# Antibody replacements against a YopX domain protein

The surface this antibody Fv covers on its target, a YopX protein domain-containing protein, is built from helices, short strands and loops. It combines nonpolar side chains, including phenylalanine, proline and leucine, with lysines and acidic residues.

Target sequence: MCQIGDIIVVYRYKDGNKTLPTHSFVVLDDNNGQIQGIDFDFVGLVMSSFKDEEQKKRKLSYPGNFPITPDDQEIYDGDNGESGYIKAEQFYYFNKEKIPYKVIGKLDVEIFNLLIDFIQKLVSDGVIFRQITENL

Starting binder: VH: QVQLVQSGAEVKKPGASVKVSCKAFGYIFTKKRIHWVRQAPGQGLEWVGWISMKKDKTNYAQKFQGRVTMTRDTSISTAYMELSRLRSDDTAVYYCARSYNAISTSIIWGQGTMVTVSS VL: DIQMTQSPSSVSASVGDRVTIACRASESVAYMLNWYQQRPGKAPQLLIYALSFLQSGVPSRFSGSGSGTDFTLTINSLQPEDFATYYCQQTLSDPWTFGGGTKLEIK

Predicted structure:
């Protein structure tokens, strides 16, 4: 059972008409709820690594991308990975019985709180959020 | 409370080396990078580099390559910066600083170490 | 390296005034901009991170704004403790680079 702040690996997931390979997600909300009349169990934000410095500059020019480093997380069974970012304006809604996932770590609590503050700022700035429900 | 405590002031001659220490309190030392920044008298701030506590990695500003070495001793939660072949324009207050994440929240600075290089 | 240019280099103001300080980057730093306060003989202290977020314990009279290459620190209703030097800093890429500073003096 995943909890708020957990880092999970989702092995296959959908975004629009695409099925995407394994990615890490941070669990934003672990409270059950409904979206568009469909039940969901938790909400995740997808994580990506920076390929190089040029990509880092480009990716962080988007207002919804929240940077992270290996120091911002604890991965239970391995190293803490590479620097990357969280797509904080793209909410993935999951059903735990339909999506295979594994908890692999957790975001530092202070970093998670900053991520929440960052999301609240995006809302107040009028950023349009994507709601991805294709995995329900 | 998070605190960085640095070693005392140093007076050096040109050509010598100086090693400044930065002892950390109140957080897990191995989880965060330490940055070094200097400030010449009456001047602004200049980044020297960082050292990663988890990985055996450093990154130095180009102007200090070959003259600066950053190390750490995790058993006593202490970071070090050594600057060699000192010149008079290396006279500055040297600060260590801890950054919490890539967006540089919760930056905590040491009190500074004055290094004076004079003949 | 990304160059940071601050203006003005100094400003005289009175308690209660509103002051703005400008910072310009030589290339986009997105939102990756911090503001620091430094009192004489003391280490810099973080005021604002990531463009507009106040560091814990910083009074709400401080605010940051801007985007990309042009940034502003605003201090509303100056207090006696606000007379200090202020620096902007980009954190997007190494090396970290700082503006030249703005000294805020009592009139």
């Amino acid at each position: 059972m995943c909890q708020i702040g957990d880092i999970i690996v989702v092995y296959r997931y959908k975004d629009g008409n695409k099925t995407l390979p394994t990615h890490s997600f941070v669990v934003l909300d672990d409270n059950n709820g409904q979206i568009q009349g469909i039940d969901f169990d938790f909400v995740g934000l997808v994580m990506s690594s920076f390929k190089d410095e040029e990509q880092k500059k480009r990716k962080l020019s988007y207002p919804g991308n929240f940077p992270i480093t290996p120091d911002d997380q604890e991965i239970y069974d391995g190293d803490n990975g590479e620097s990357g970012y969280i797509k904080a304006e793209q909410f993935y809604y999951f059903n735990k019985e339909k999506i295979p996932y594994k908890v692999i770590g957790k975001l530092d609590v202070e970093i998670f709180n900053l991520l929440i503050d960052f999301i609240q700022k995006l809302v107040s700035d009028g950023v349009i959020f994507r709601q991805i429900t294709e995995n329900l | 409370q998070v605190q960085l405590v640095q070693s005392g002031a140093e007076v050096k001659k040109p050509g010598a080396s100086v090693k400044v220490s930065c002892k950390a309190f109140g957080y897990i030392f191995t989880k965060k990078r330490i940055h070094w920044v200097r400030q010449a008298p009456g001047q602004g701030l200049e980044w020297v580099g960082w050292i990663s506590m988890k990985k055996d990695k450093t990154n130095y500003a180009q102007k200090f390559q070959g003259r600066v070495t950053m190390t750490r001793d995790t058993s006593i939660s202490t970071a070090y910066m050594e600057l060699s072949r000192l010149r008079s324009d290396d006279t500055a207050v040297y600060y260590c600083a801890r950054s919490y994440n890539a967006i540089s929240t919760s930056i905590i600075w040491g009190q500074g170490t004055m290094v004076t290089v004079s003949s | 390296d990304i160059q940071m240019t601050q203006s003005p280099s100094s400003v005289s103001a009175s308690v209660g005034d509103r002051v703005t300080i400008a910072c310009r980057a030589s290339e986009s730093v997105a939102y990756m901009l911090n503001w620091y306060q430094q009192r004489p003989g003391k280490a810099p202290q973080l005021l604002i991170y990531a463009l507009s977020f106040l560091q814990s314990g910083v009074p709400s009279r401080f605010s940051g704004s801007g985007s990309g290459t042009d940034f502003t620190l605003t201090i509303n209703s100056l207090q006696p403790e606000d007379f200090a030097t202020y620096y902007c800093q980009q954190t997007l890429s190494d090396p970290w680079t700082f503006g030249g500073g703005t000294k805020l003096e009592i009139k």

None of these binders has been made or assayed, and every structure and binding effect is a prediction. H: and L: mark the binder's heavy and light chains, target residues have no prefix, and numbering is sequential along each chain. Each trial alters the template, the best design so far. Replacements come in pairs, so an outcome belongs to both.

Trial 1. Problem: What do H:Tyr100→Val and L:Phe53→Met do to the starting design? Solution: Predicted affinity rises, and both enter the template. In CDR-H3, H:Val100 still touches Glu110 and Ile111. In CDR-L2, L:Met53 keeps Asp117 and Lys121 but loses Phe118. H:Asn101 gains a hydrogen bond to the Pro67 backbone. Neither aromatic ring appears necessary.

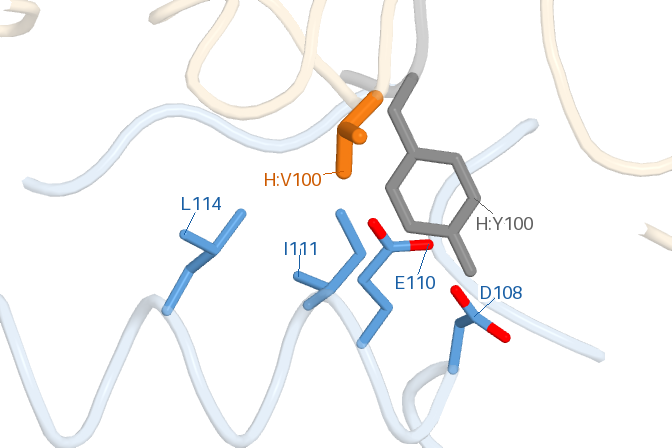
H:Tyr100→Val beside Glu110, Ile111 and Leu114, with the old side chain gray, the new one orange and target residues blue. Throughout, dashed lines are the polar contacts of just the one model drawn; only those that persist from model to model count as bonds in the text.

Trial 2. Problem: What follows from H:Ser106→Asn and L:Leu92→Glu? Solution: Predicted affinity falls sharply, so the template stays. H:Ser106 has no stable contact, whereas L:Leu92 in CDR-L3 lies against Lys57 and Leu60 and hydrogen-bonds to Lys56 through its backbone. The variant cannot be placed reliably on the target, so a penalty for putting charge beside nonpolar Leu60 is only a possibility.

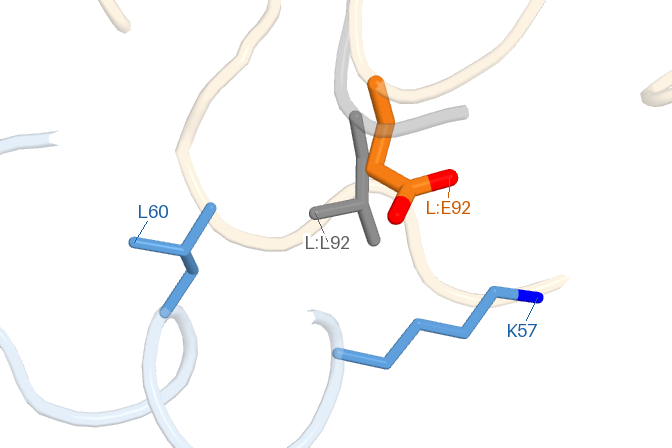
L:Leu92→Glu with Lys57 and Leu60.

Trial 3. Problem: How does the design fare with H:Ile103→Asn and L:Tyr31→Asn? Solution: Its predicted affinity falls, and neither is kept. H:Asn103 retains Pro67 but loses Phe66. In CDR-L1, L:Asn31 lacks the tyrosine's hydrogen bond to the Asn65 backbone and only grazes Phe118 and Leu60. L:Ala30 gains Leu60, while H:Ser52 loses its bond to Asp71. Small polar amides probably cover the target's phenylalanines poorly.

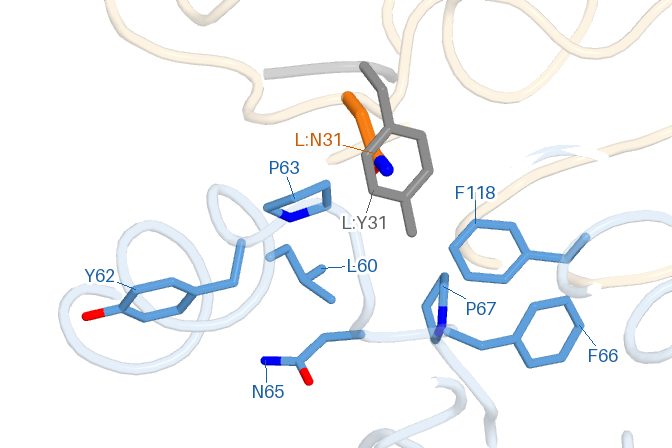
L:Tyr31→Asn with Leu60, Asn65 and Phe118.

Trial 4. Problem: What is the effect of H:Thr105→Arg and L:Ser93→Tyr? Solution: There is a large fall in predicted affinity, and the template stands. Beforehand, H:Thr105 rests on Leu114 and L:Ser93 brushes Glu53 and Lys57. The larger side chains may not fit, but the modelled complex is too uncertain to show a cause.

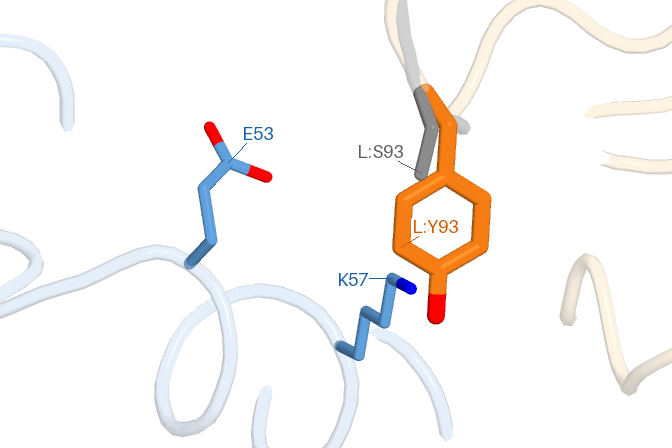
L:Ser93→Tyr near Glu53 and Lys57, with the variant overlaid on the template's pose.

Trial 5. Problem: What comes of H:Ile103→Met and L:Leu92→Ile? Solution: Predicted affinity rises, making this the template. H:Met103 keeps Phe66 and Pro67, and L:Ile92 keeps Lys57, Leu60 and the bond to Lys56. H:Asn101 loses its hydrogen bond to Pro67. These contacts do not explain the gain, although the new nonpolar shapes may fit more closely.

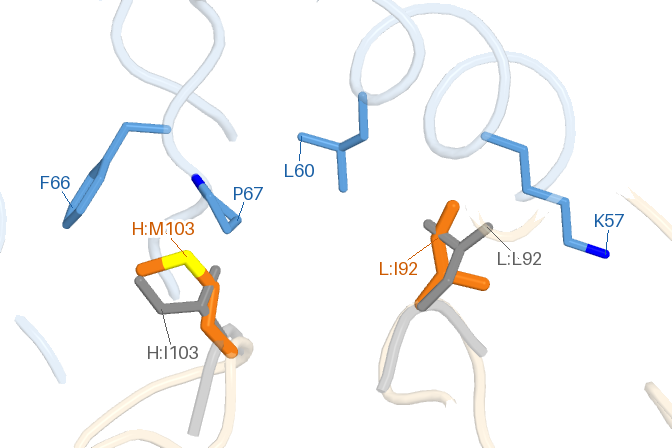
L:Leu92→Ile and H:Ile103→Met with Lys57, Leu60, Phe66 and Pro67.

Trial 6. Problem: How do H:Val100→Met and H:Ser104→Ile compare with the template? Solution: Predicted affinity rises, and both carry forward. H:Val100 touches Leu114 in this template, whereas H:Met100 reaches Glu110. H:Ile104 meets Leu114, where the serine has no lasting contact. H:Asn101 shifts from Ile111 to Leu114, H:Thr105 leaves Leu114, and L:Ile92 leaves Leu60. Covering Leu114 with a hydrophobic side chain plausibly helps.

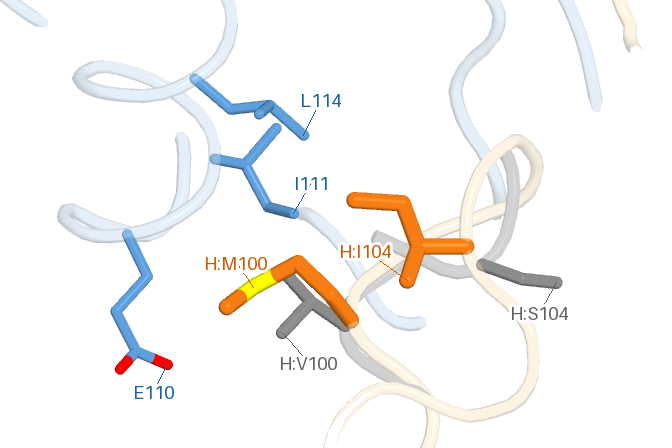
H:Val100→Met and H:Ser104→Ile with Glu110, Ile111 and Leu114.

Trial 7. Problem: What happens with H:Lys55→Tyr and L:Trp96→Ser? Solution: The pair brings a rise in predicted affinity and joins the template. In CDR-H2, the lysine touches only Pro70, while H:Tyr55 also covers Asp71 and Asn80. L:Ser96 gives up the tryptophan's faint contact with Lys56, and L:Ile92 regains Leu60. The broad tyrosine ring, extra room in CDR-L3, or both could be responsible.

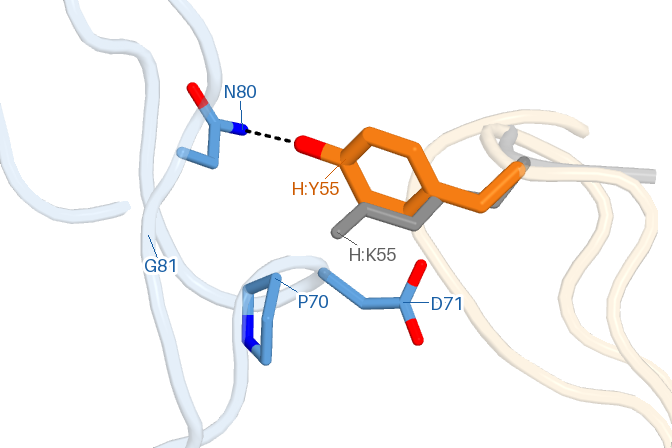
H:Lys55→Tyr with Pro70, Asp71 and Asn80.

Trial 8. Problem: What results from H:Ala102→Gly and L:Tyr31→Ser? Solution: Predicted affinity falls, and both are dropped. Without the methyl group, H:Gly102 loses Pro67 and merely skims Thr69. L:Ser31 loses Pro63, Phe118 and the Asn65 hydrogen bond, and H:Asn101 leaves Leu114. H:Lys54 switches its salt bridge from Glu74 to Asp79, which also bonds to H:Tyr55. These polar contacts apparently cannot make up for the lost packing.

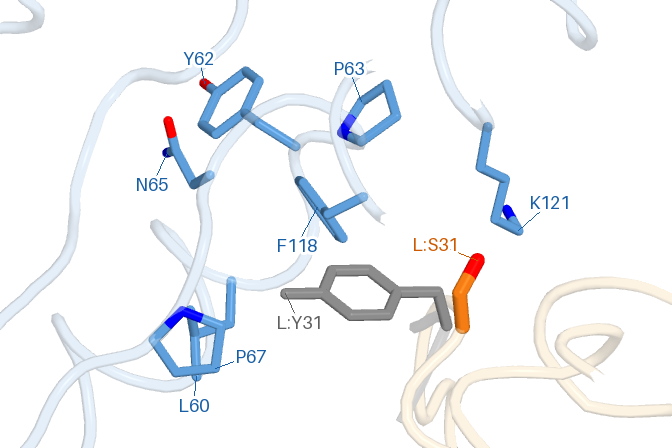
L:Tyr31→Ser with Pro63, Asn65 and Phe118.

Trial 9. Problem: What do H:Lys31→Arg and H:Met103→His change? Solution: Predicted affinity falls, leaving the template in place. In CDR-H1, H:Arg31 keeps the positive charge but loses the salt bridge to Asp108. H:His103 touches Lys56 and Pro67 but gives up Phe66, Leu114 and Phe118, and H:Asn101 also loses Leu114. A rigid polar ring probably suits this hydrophobic patch less well than flexible methionine.

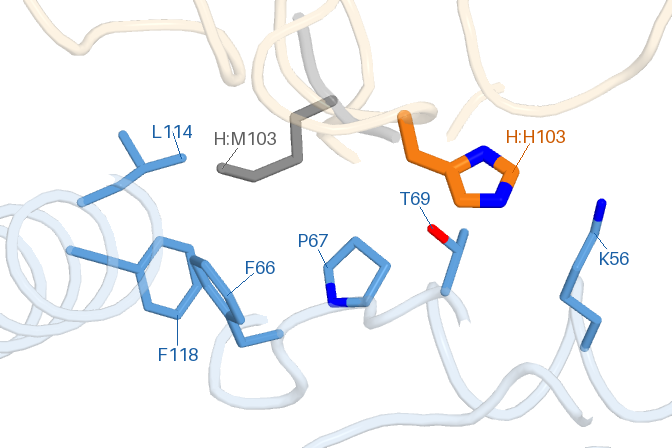
H:Met103→His with Lys56, Phe66, Pro67, Leu114 and Phe118.

Trial 10. Problem: How does the template respond to H:Lys32→Gly and H:Arg33→Asn? Solution: With this pair predicted affinity falls, so neither is adopted. H:Gly32 loses the salt bridges to Asp108 and Glu110. H:Asn33 loses Thr69 and trades the Asp71 salt bridge for a hydrogen bond, while H:Met100 leaves Ile111. Positive charge in CDR-H1 likely complements these acidic residues.

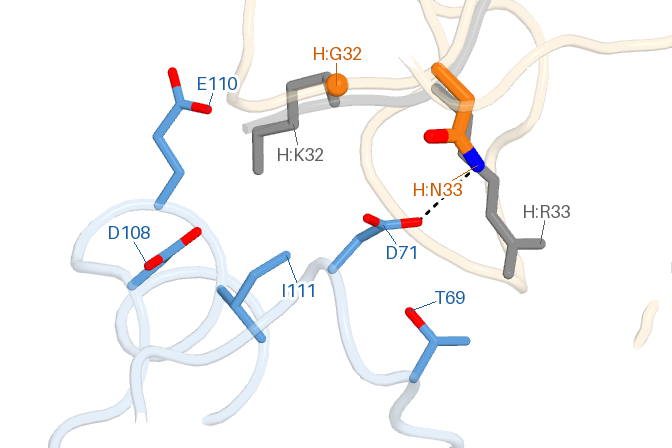
H:Arg33→Asn and H:Lys32→Gly with Thr69, Asp71, Asp108 and Glu110.

Trial 11. Problem: Where do H:Tyr55→Arg and H:Met100→Ile lead? Solution: Predicted affinity is essentially unchanged, and the template is retained. H:Arg55 keeps Pro70 and exchanges Asp71 and Asn80 for a salt bridge to Asp79, while H:Lys54 loses its bridge to Glu74. H:Ile100 keeps Glu110 but not Ile111, which H:Asn101 now touches instead of Leu114. Gains and losses seem to cancel.

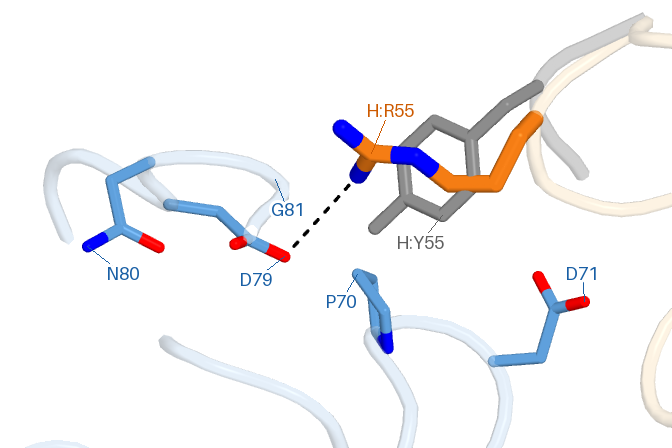
H:Tyr55→Arg with Pro70, Asp71, Asp79 and Asn80.

Trial 12. Problem: What is the outcome of L:Tyr31→Phe and L:Ser93→Asp? Solution: Predicted affinity falls, and the pair is set aside. L:Phe31 keeps Phe118 and moves from Pro63 to Pro67, but the bond to the Asn65 backbone disappears along with the hydroxyl. L:Asp93 turns the serine's light contacts into a salt bridge with Lys57 and a close approach to the like-charged Glu53. The missing bond or the repulsion could account for the fall.

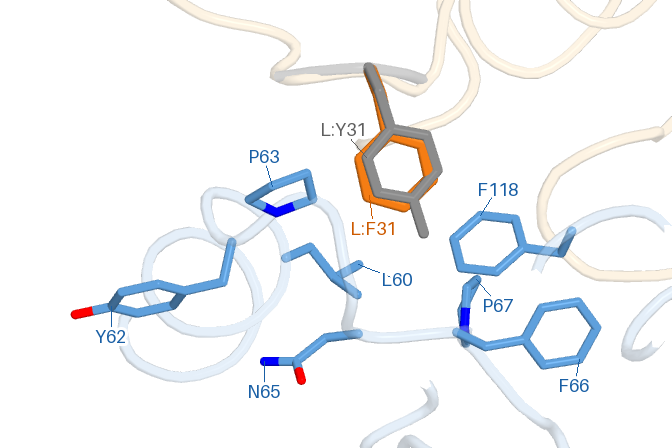
L:Tyr31→Phe with Pro63, Asn65, Pro67 and Phe118.

Trial 13. Problem: What if L:Tyr31→Phe is paired with H:Asn101→Tyr? Solution: Predicted affinity falls steeply, and the template stays. L:Phe31 again loses Pro63 and the Asn65 bond. H:Tyr101 adds Phe66 and Ile111 to its Leu114 contact, but H:Met100 shifts from Ile111 to Leu114 and H:Met103 loses Leu114. H:Tyr55 gains Asp79 and Gly81 as H:Lys54 loses Glu74. The deeper fall than in trial 12 suggests that H:Tyr101 unsettles neighbouring packing, though it is not tried alone.

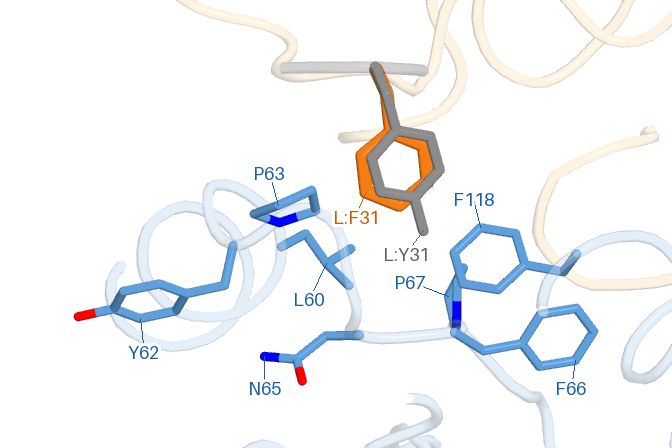
L:Tyr31→Phe with Asn65, Phe66, Pro67 and Phe118.

Trial 14. Problem: How do H:Met100→Trp and L:Ser93→Ile fare? Solution: A fall in predicted affinity rules out keeping them. H:Trp100 hydrogen-bonds to the Glu110 backbone and rests on Leu114 rather than Ile111. L:Ile93 and L:Glu27 press against Lys57. However, L:Ile92 loses its bond to Lys56, H:Met103 loses Phe118, and H:Lys54 loses Glu74. The added bulk may displace more useful contacts than it creates.

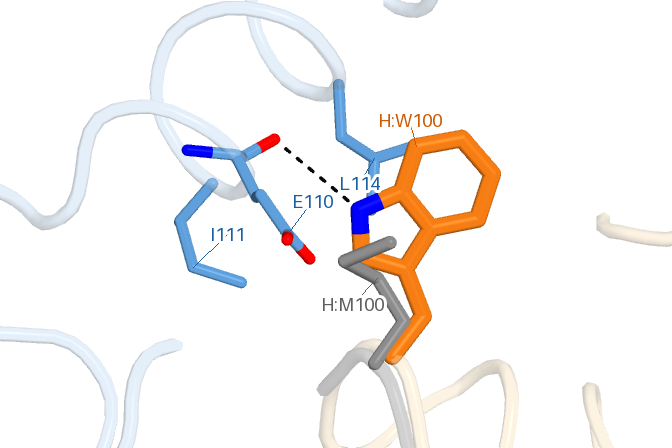
H:Met100→Trp with Glu110, Ile111 and Leu114.

Trial 15. Problem: What follows from H:Met100→Lys and H:Asn101→Trp? Solution: Predicted affinity falls, and neither is kept. H:Lys100 swaps Ile111 for Leu114 and touches Glu110 without forming a salt bridge. H:Trp101 spreads from Leu114 to Phe66, Pro67 and Ile111 and bonds to the Pro67 backbone, but H:Met103 loses Phe66 and Leu114. CDR-H2 gains Asp79 and loses Glu74. As in trial 13, the new ring may compete with H:Met103 for the same surface.

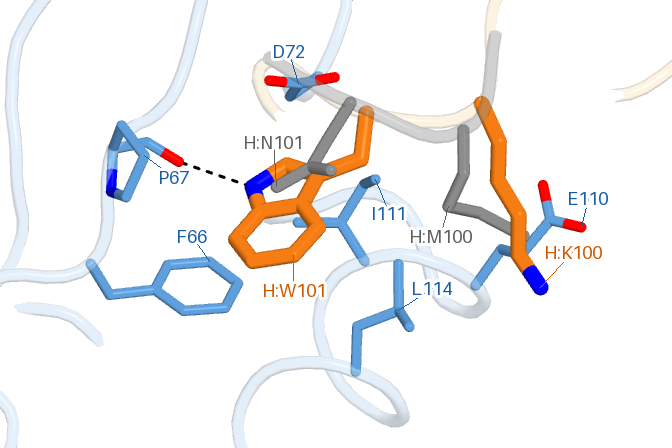
H:Asn101→Trp and H:Met100→Lys with Phe66, Pro67, Glu110, Ile111 and Leu114.

The best design overall is the template from trial 7, with predicted affinity far above the start and a confidently modelled interface. It carries H:Tyr55, H:Met100, H:Met103, H:Ile104, L:Met53, L:Ile92 and L:Ser96.

Final binder: VH: QVQLVQSGAEVKKPGASVKVSCKAFGYIFTKKRIHWVRQAPGQGLEWVGWISMKYDKTNYAQKFQGRVTMTRDTSISTAYMELSRLRSDDTAVYYCARSMNAMITSIIWGQGTMVTVSS VL: DIQMTQSPSSVSASVGDRVTIACRASESVAYMLNWYQQRPGKAPQLLIYALSMLQSGVPSRFSGSGSGTDFTLTINSLQPEDFATYYCQQTISDPSTFGGGTKLEIK

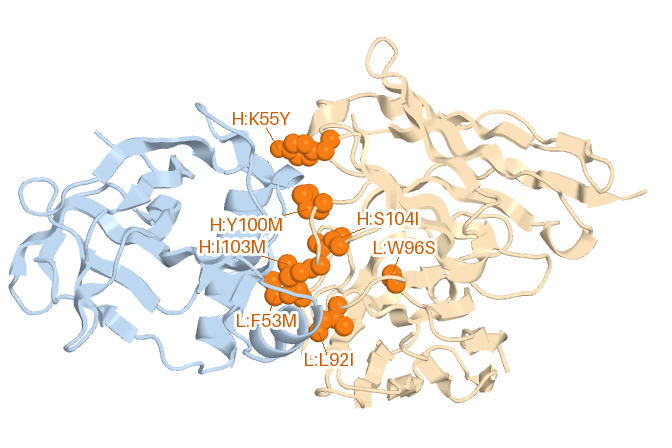
The whole final complex, with the target pale blue, the binder pale orange and side chains that differ from the start as orange spheres.

Although no replacement is tested alone, the predictions favor nonpolar, non-aromatic side chains in CDR-H3: H:Met103 across Phe66, Pro67, Leu114 and Phe118, H:Ala102 on Pro67, H:Ile104 on Leu114, and H:Met100 or isoleucine beside Glu110. In the light chain, they favor L:Tyr31, which both covers Phe118 and bonds to the Asn65 backbone, and aliphatic L:Ile92 against Lys57 and Leu60.

Around this core, they favor positive H:Lys31, H:Lys32 and H:Arg33 facing Asp108, Glu110 and Asp71, with H:Tyr55 or arginine at Pro70. They disfavor designs that put polar residues at H:103, aromatic rings at H:100 or H:101, or an acid at L:92, and designs that replace L:Tyr31 or strip the charge from CDR-H1.